User: The target is the head decoration protein from Eubacteriales: MYAKTVNYDNTPEFLAAEHHVCFSATAVNTGVTADSNGKKWVIAGSLIDANGKVVTVTESSGNYTPSATPVGIAFHTVDVTEGPQPISLMVEGYVIAERLQGANVAGYVASAAFKTALPEIKLR

The starting binder is: LEDIFRAYQRLAREMAGLPAVERIPLQSLLQLFRNFFDAVRAQGEATPAQVHIMRRMLRYIRRLYERVVERLEREHHQ

Expert: All structures and binding effects here are computed, not measured.

User: Say whether the binder swaps Y60K/I61Y raise binding.

Expert: They don't; predicted binding falls sharply. Binder Y60, on helix 3, rests against target V21, F23, V91 and E92 and hydrogen-bonds to E92, while binder I61 has no stable contact. The variant cannot be placed reliably, so its contacts are unknown. Lysine may suit that largely nonpolar patch poorly, but either swap could be responsible.

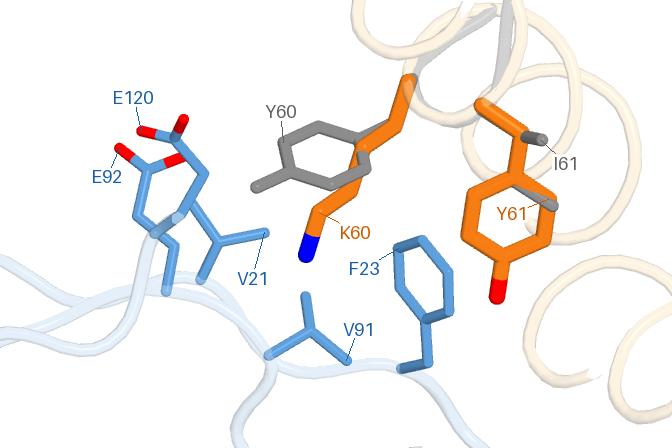
Y60K/I61Y is overlaid on the earlier pose, with old side chains gray, new ones orange, and target V21, F23, V91 and E92 blue. Throughout, dashed lines are the polar contacts of just the one model drawn; the text goes by what most predictions agree on, which may be fewer bonds.

User: I'm worried I53E might wreck binding. Should I be?

Expert: No, it is predicted to enhance binding greatly. On binder helix 3, I53 makes no lasting contact, whereas glutamate hydrogen-bonds to both the backbone and side chain of target S24. Binder R56 also gains a hydrogen bond to target C22's backbone and contact with F23. The carboxylate probably anchors the helix to this strand. This variant becomes the running best.

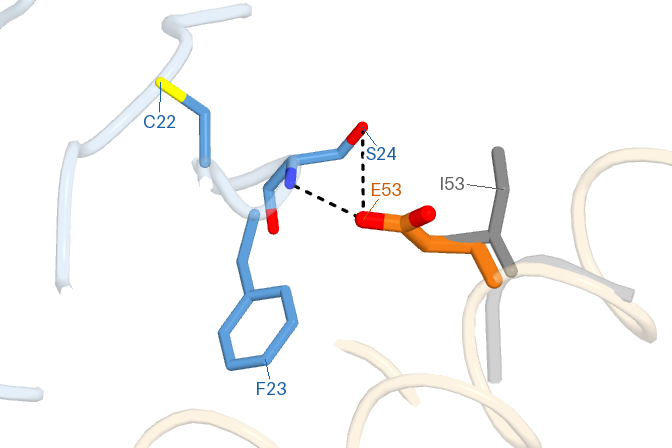
I53E is shown with target C22, F23 and S24.

User: Say what Y60I does to the interaction.

Expert: It loosens the modelled interaction. Isoleucine still meets target V21 and F23 but loses V91 and E92, and contacts along binder helix 2 shift. A short, branched side chain seems to cover this patch less well than a ring.

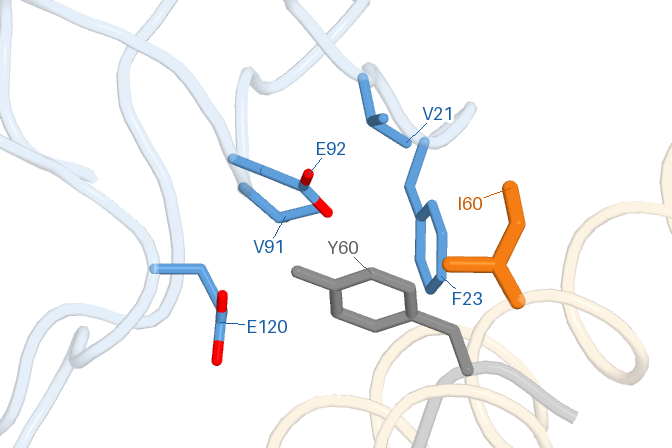
Y60I is shown with target V21, F23, V91 and E92.

User: Is E53Y expected to enhance or reduce affinity?

Expert: It is expected to reduce it greatly. Tyrosine lies against target F23 and S24 and keeps the hydrogen bond to S24's backbone, but loses the one to its hydroxyl. Binder L29, L32 and N35 also lose contacts. The backbone bond alone appears insufficient.

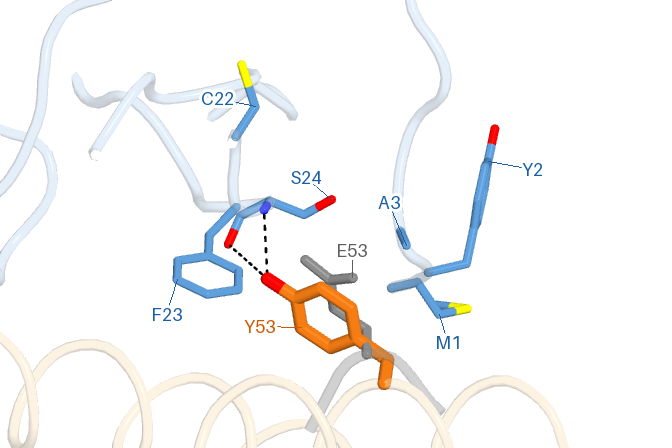
E53Y is shown with target C22, F23 and S24.

User: Consider F36P/Y60R. Does it raise, lower or preserve binding?

Expert: It lowers predicted binding drastically. Binder F36 only grazes target S24, while binder Y60 covers the patch around target F23. No dependable pose emerges for the variant. Proline could distort helix 2, and arginine brings charge to a mostly nonpolar surface, but their effects cannot be separated.

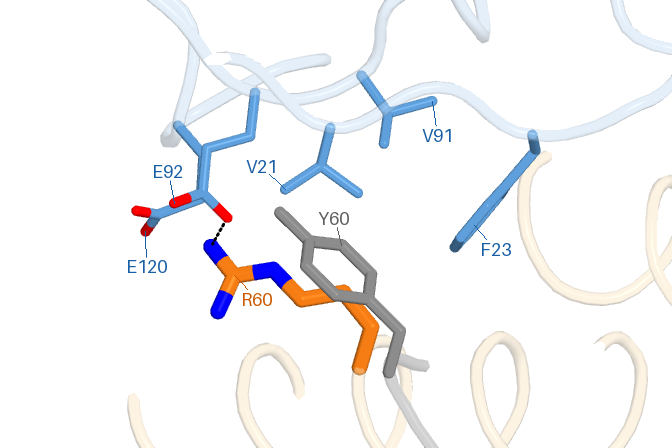
Y60R is shown with target V21, F23, V91 and E92.

User: Say whether V21I/Y60G raises binding.

Expert: It doesn't; computed binding is far weaker. Binder position 21 loses its faint touch on target T116, and glycine at 60 retains only marginal contact with target F23. Binder I61 now meets that phenylalanine, while binder R56 leaves it. The missing ring is a plausible cause, though neither swap is tested alone.

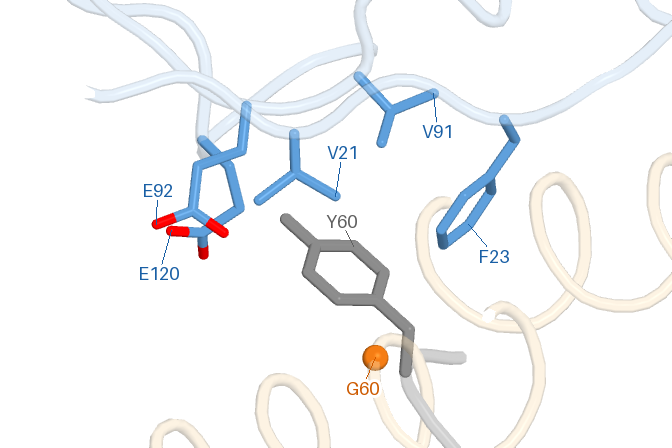
Y60G is shown with target V21, F23, V91 and E92.

User: Should I worry that R56M might wreck binding?

Expert: No, predicted binding is about the same. Methionine gives up arginine's hydrogen bond to target C22's backbone and only brushes F23, suggesting those contacts are dispensable. The running best keeps R56.

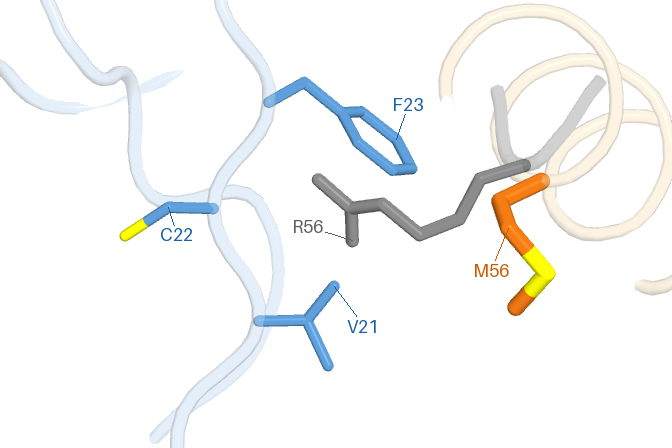
R56M is shown with target V21, C22 and F23.

User: What does E53L do to the interaction?

Expert: It greatly loosens the predicted interaction. Leucine touches target S24, but its side chain cannot hydrogen-bond, and binder R56 loses its hold on target C22 and F23. Together with isoleucine and tyrosine, this suggests that filling the space cannot replace glutamate's polar grip.

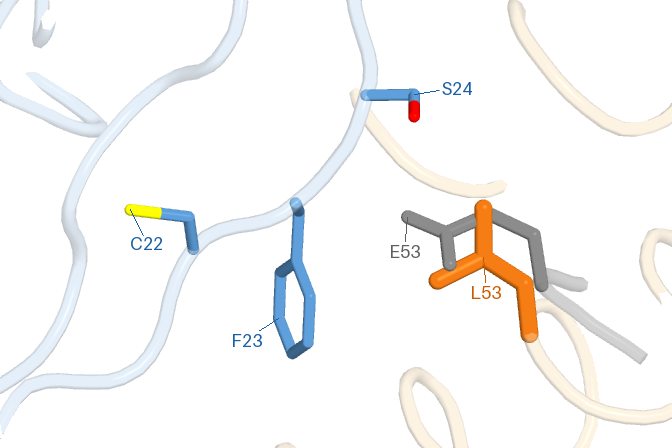
E53L is shown with target C22, F23 and S24.

User: Is N35V expected to be affinity-enhancing or affinity-reducing?

Expert: It is expected to be reducing. Binder N35, on helix 2, hydrogen-bonds to a target loop through N51 and the backbone of A50. Valine hardly reaches either, and binder P25, S28 and L32 lose contacts too. The amide may help seat the whole helix.

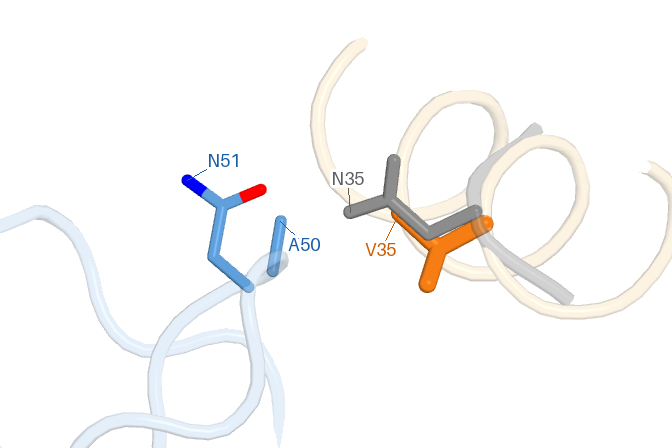
N35V is shown with target A50 and N51.

User: Consider S28A. Does it raise, lower or preserve binding?

Expert: It raises predicted binding. Serine and alanine both sit against target T69, so the contacts don't explain the gain. Alanine may stabilize binder helix 2 or avoid the cost of partly burying a hydroxyl. S28A joins I53E in the running best.

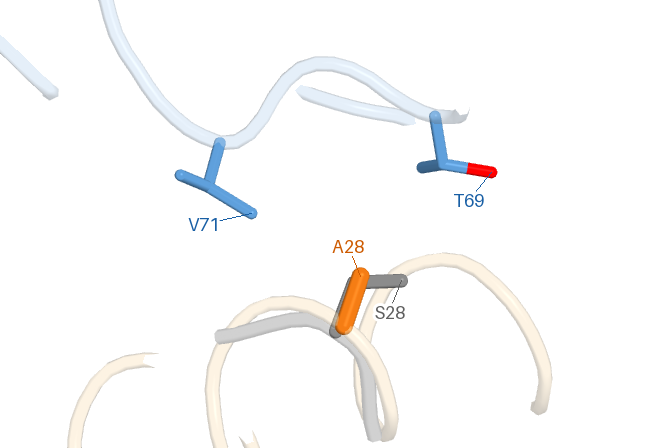
S28A is shown with target T69 and V71.

User: Say whether L64V raises binding.

Expert: It doesn't; modelled binding is flat. This helix 3 position trades contact with target E120 for neighboring P119, while binder Y60 hydrogen-bonds to target V91's backbone instead of E92. Gains and losses may cancel, and the running best keeps leucine.

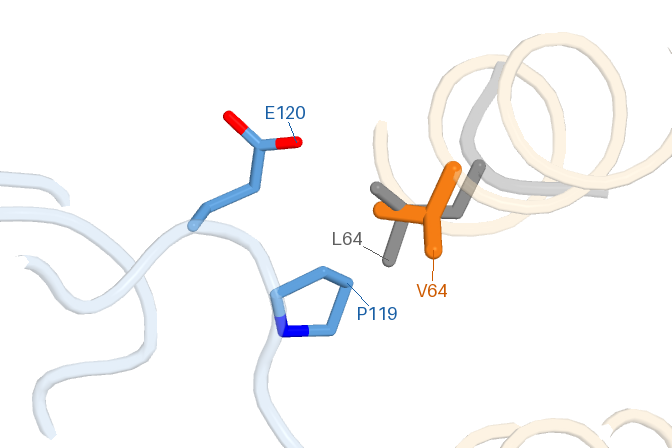
L64V is shown with target P119 and E120.

User: I'm worried R67M might ruin binding. Should I be?

Expert: No, it is predicted to leave binding much as it is. Binder R67 forms a salt bridge with target E120, which methionine merely skims. The bridge apparently adds little, perhaps because water competes for both charges. The swap is not kept.

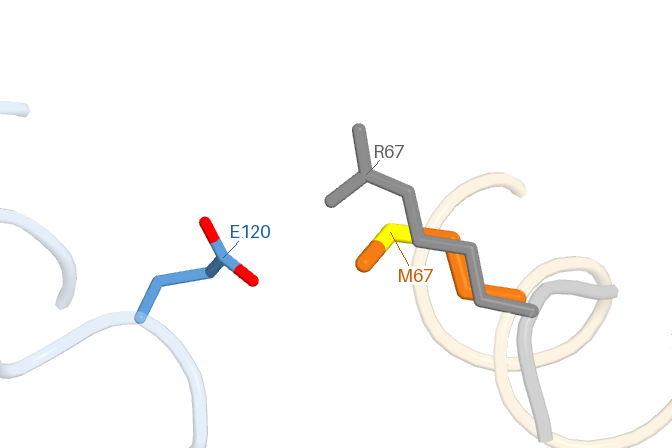
R67M is shown with target E120.

User: Say what L29F does to the interaction.

Expert: Nothing notable; the computed interaction holds. On binder helix 2, phenylalanine keeps leucine's contact with target V71 and adds V91 and L118, while binder L32 loses target L89. There seems to be room for a ring but no reward, so leucine stays.

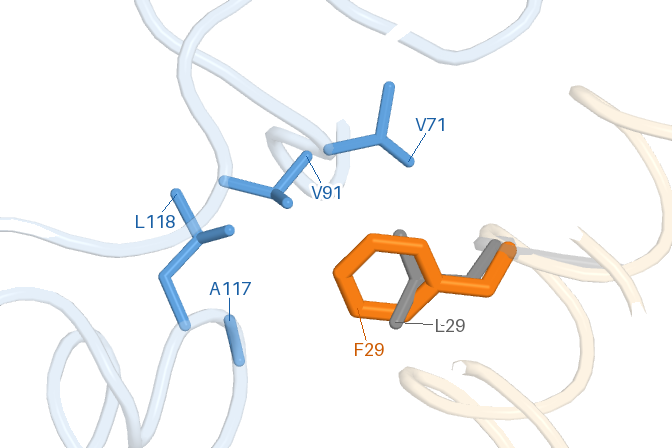
L29F is shown with target V71, V91 and L118.

User: Would M57Y enhance or reduce affinity?

Expert: A large reduction is expected. Like methionine, tyrosine lies against target F23, and it adds a hydrogen bond to S24's backbone. However, binder A28 and L29 lose target T69 and V71. The rigid ring on helix 3 may unseat helix 2, outweighing the new bond.

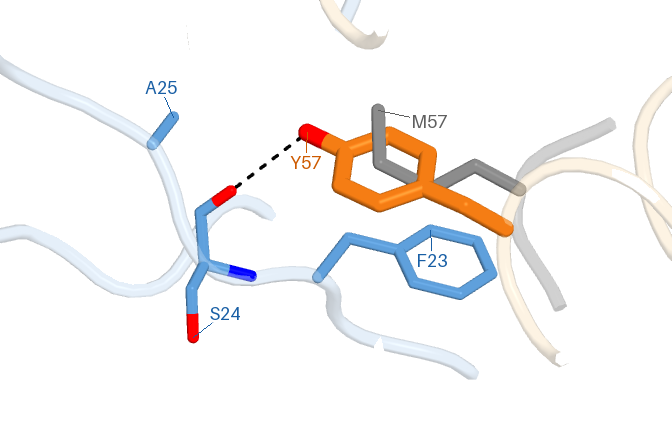
M57Y is shown with target F23, S24 and A25.

User: Consider Q27E. Does it raise, lower or preserve binding?

Expert: It preserves predicted binding. Neither side chain at this helix 2 position consistently touches the target, which probably explains why the added charge matters little. The running best is unchanged.

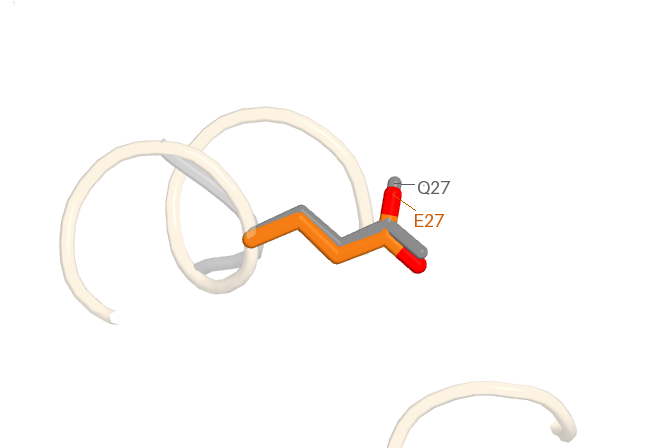
Q27E is shown with no target residue close enough to draw.

User: Say whether Y60F/L64E raises binding.

Expert: It does, according to the prediction. Binder F60 loses tyrosine's hydrogen bond to target E92 but keeps F23 and V91 and adds contact with E120. Binder E64 rests against target E120, as leucine does, but brings like charges together, so the contacts don't readily explain the gain. Neither swap can be credited alone, and both enter the running best.

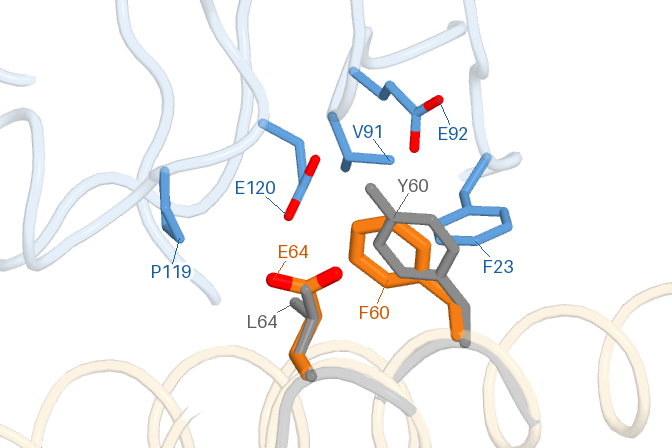
Y60F/L64E is shown with target F23, V91, E92 and E120.

User: Should I worry about E64D hurting binding?

Expert: Yes, binding is predicted to worsen. The shorter aspartate no longer nestles against target E120, and its charge lies near both E120 and E92. Binder helix 2 also shifts its contacts. The likely cost is more repulsion with less packing to offset it, so glutamate stays.

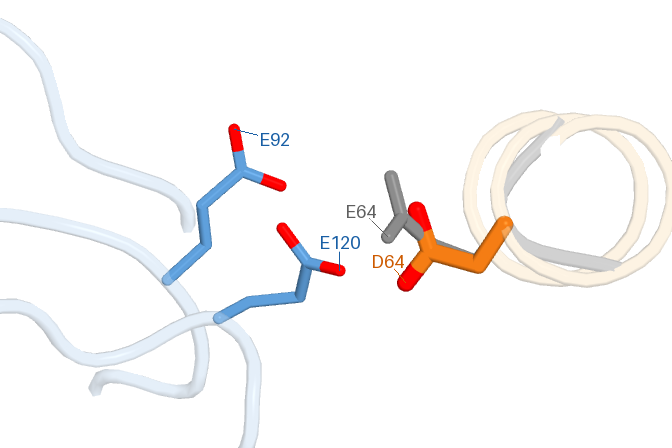
E64D is shown with target E92 and E120, with the old binder overlaid on the new pose.

User: Which design is best overall, and what does this target want?

Expert: The best carries S28A/I53E/Y60F/L64E and is predicted to bind far better than the start: LEDIFRAYQRLAREMAGLPAVERIPLQALLQLFRNFFDAVRAQGEATPAQVHEMRRMLRFIRREYERVVERLEREHHQ

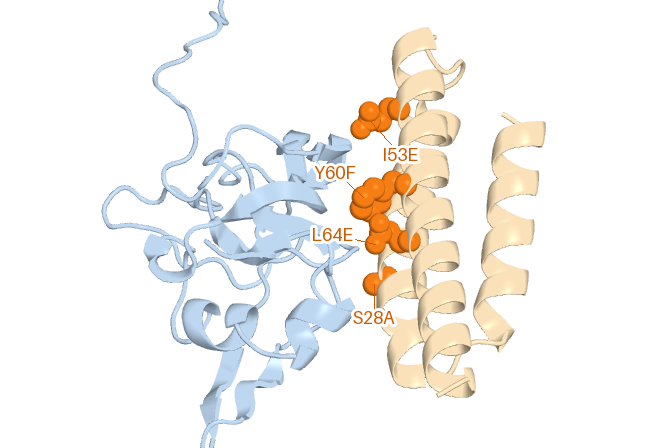
The final complex shows the target pale blue, the binder pale orange and the changed side chains as orange spheres.

On binder helix 3, the predictions favor glutamate at 53 to hydrogen-bond with target S24, flexible methionine at 57 against target F23, and an aromatic ring at 60 over target F23 and V91. Binder F60 with E64 is the best pairing tried. On helix 2, they favor alanine at 28 beside target T69 and asparagine at 35 for the target's A50 and N51 loop, with binder L29 and L32 supplying nonpolar contact around target V71. Binder positions 27, 29, 56 and 67 tolerate the swaps tried.

In the binder, the predictions argue against hydrophobic or aromatic residues at 53, tyrosine at 57, valine at 35, aspartate at 64, and giving up the ring at 60.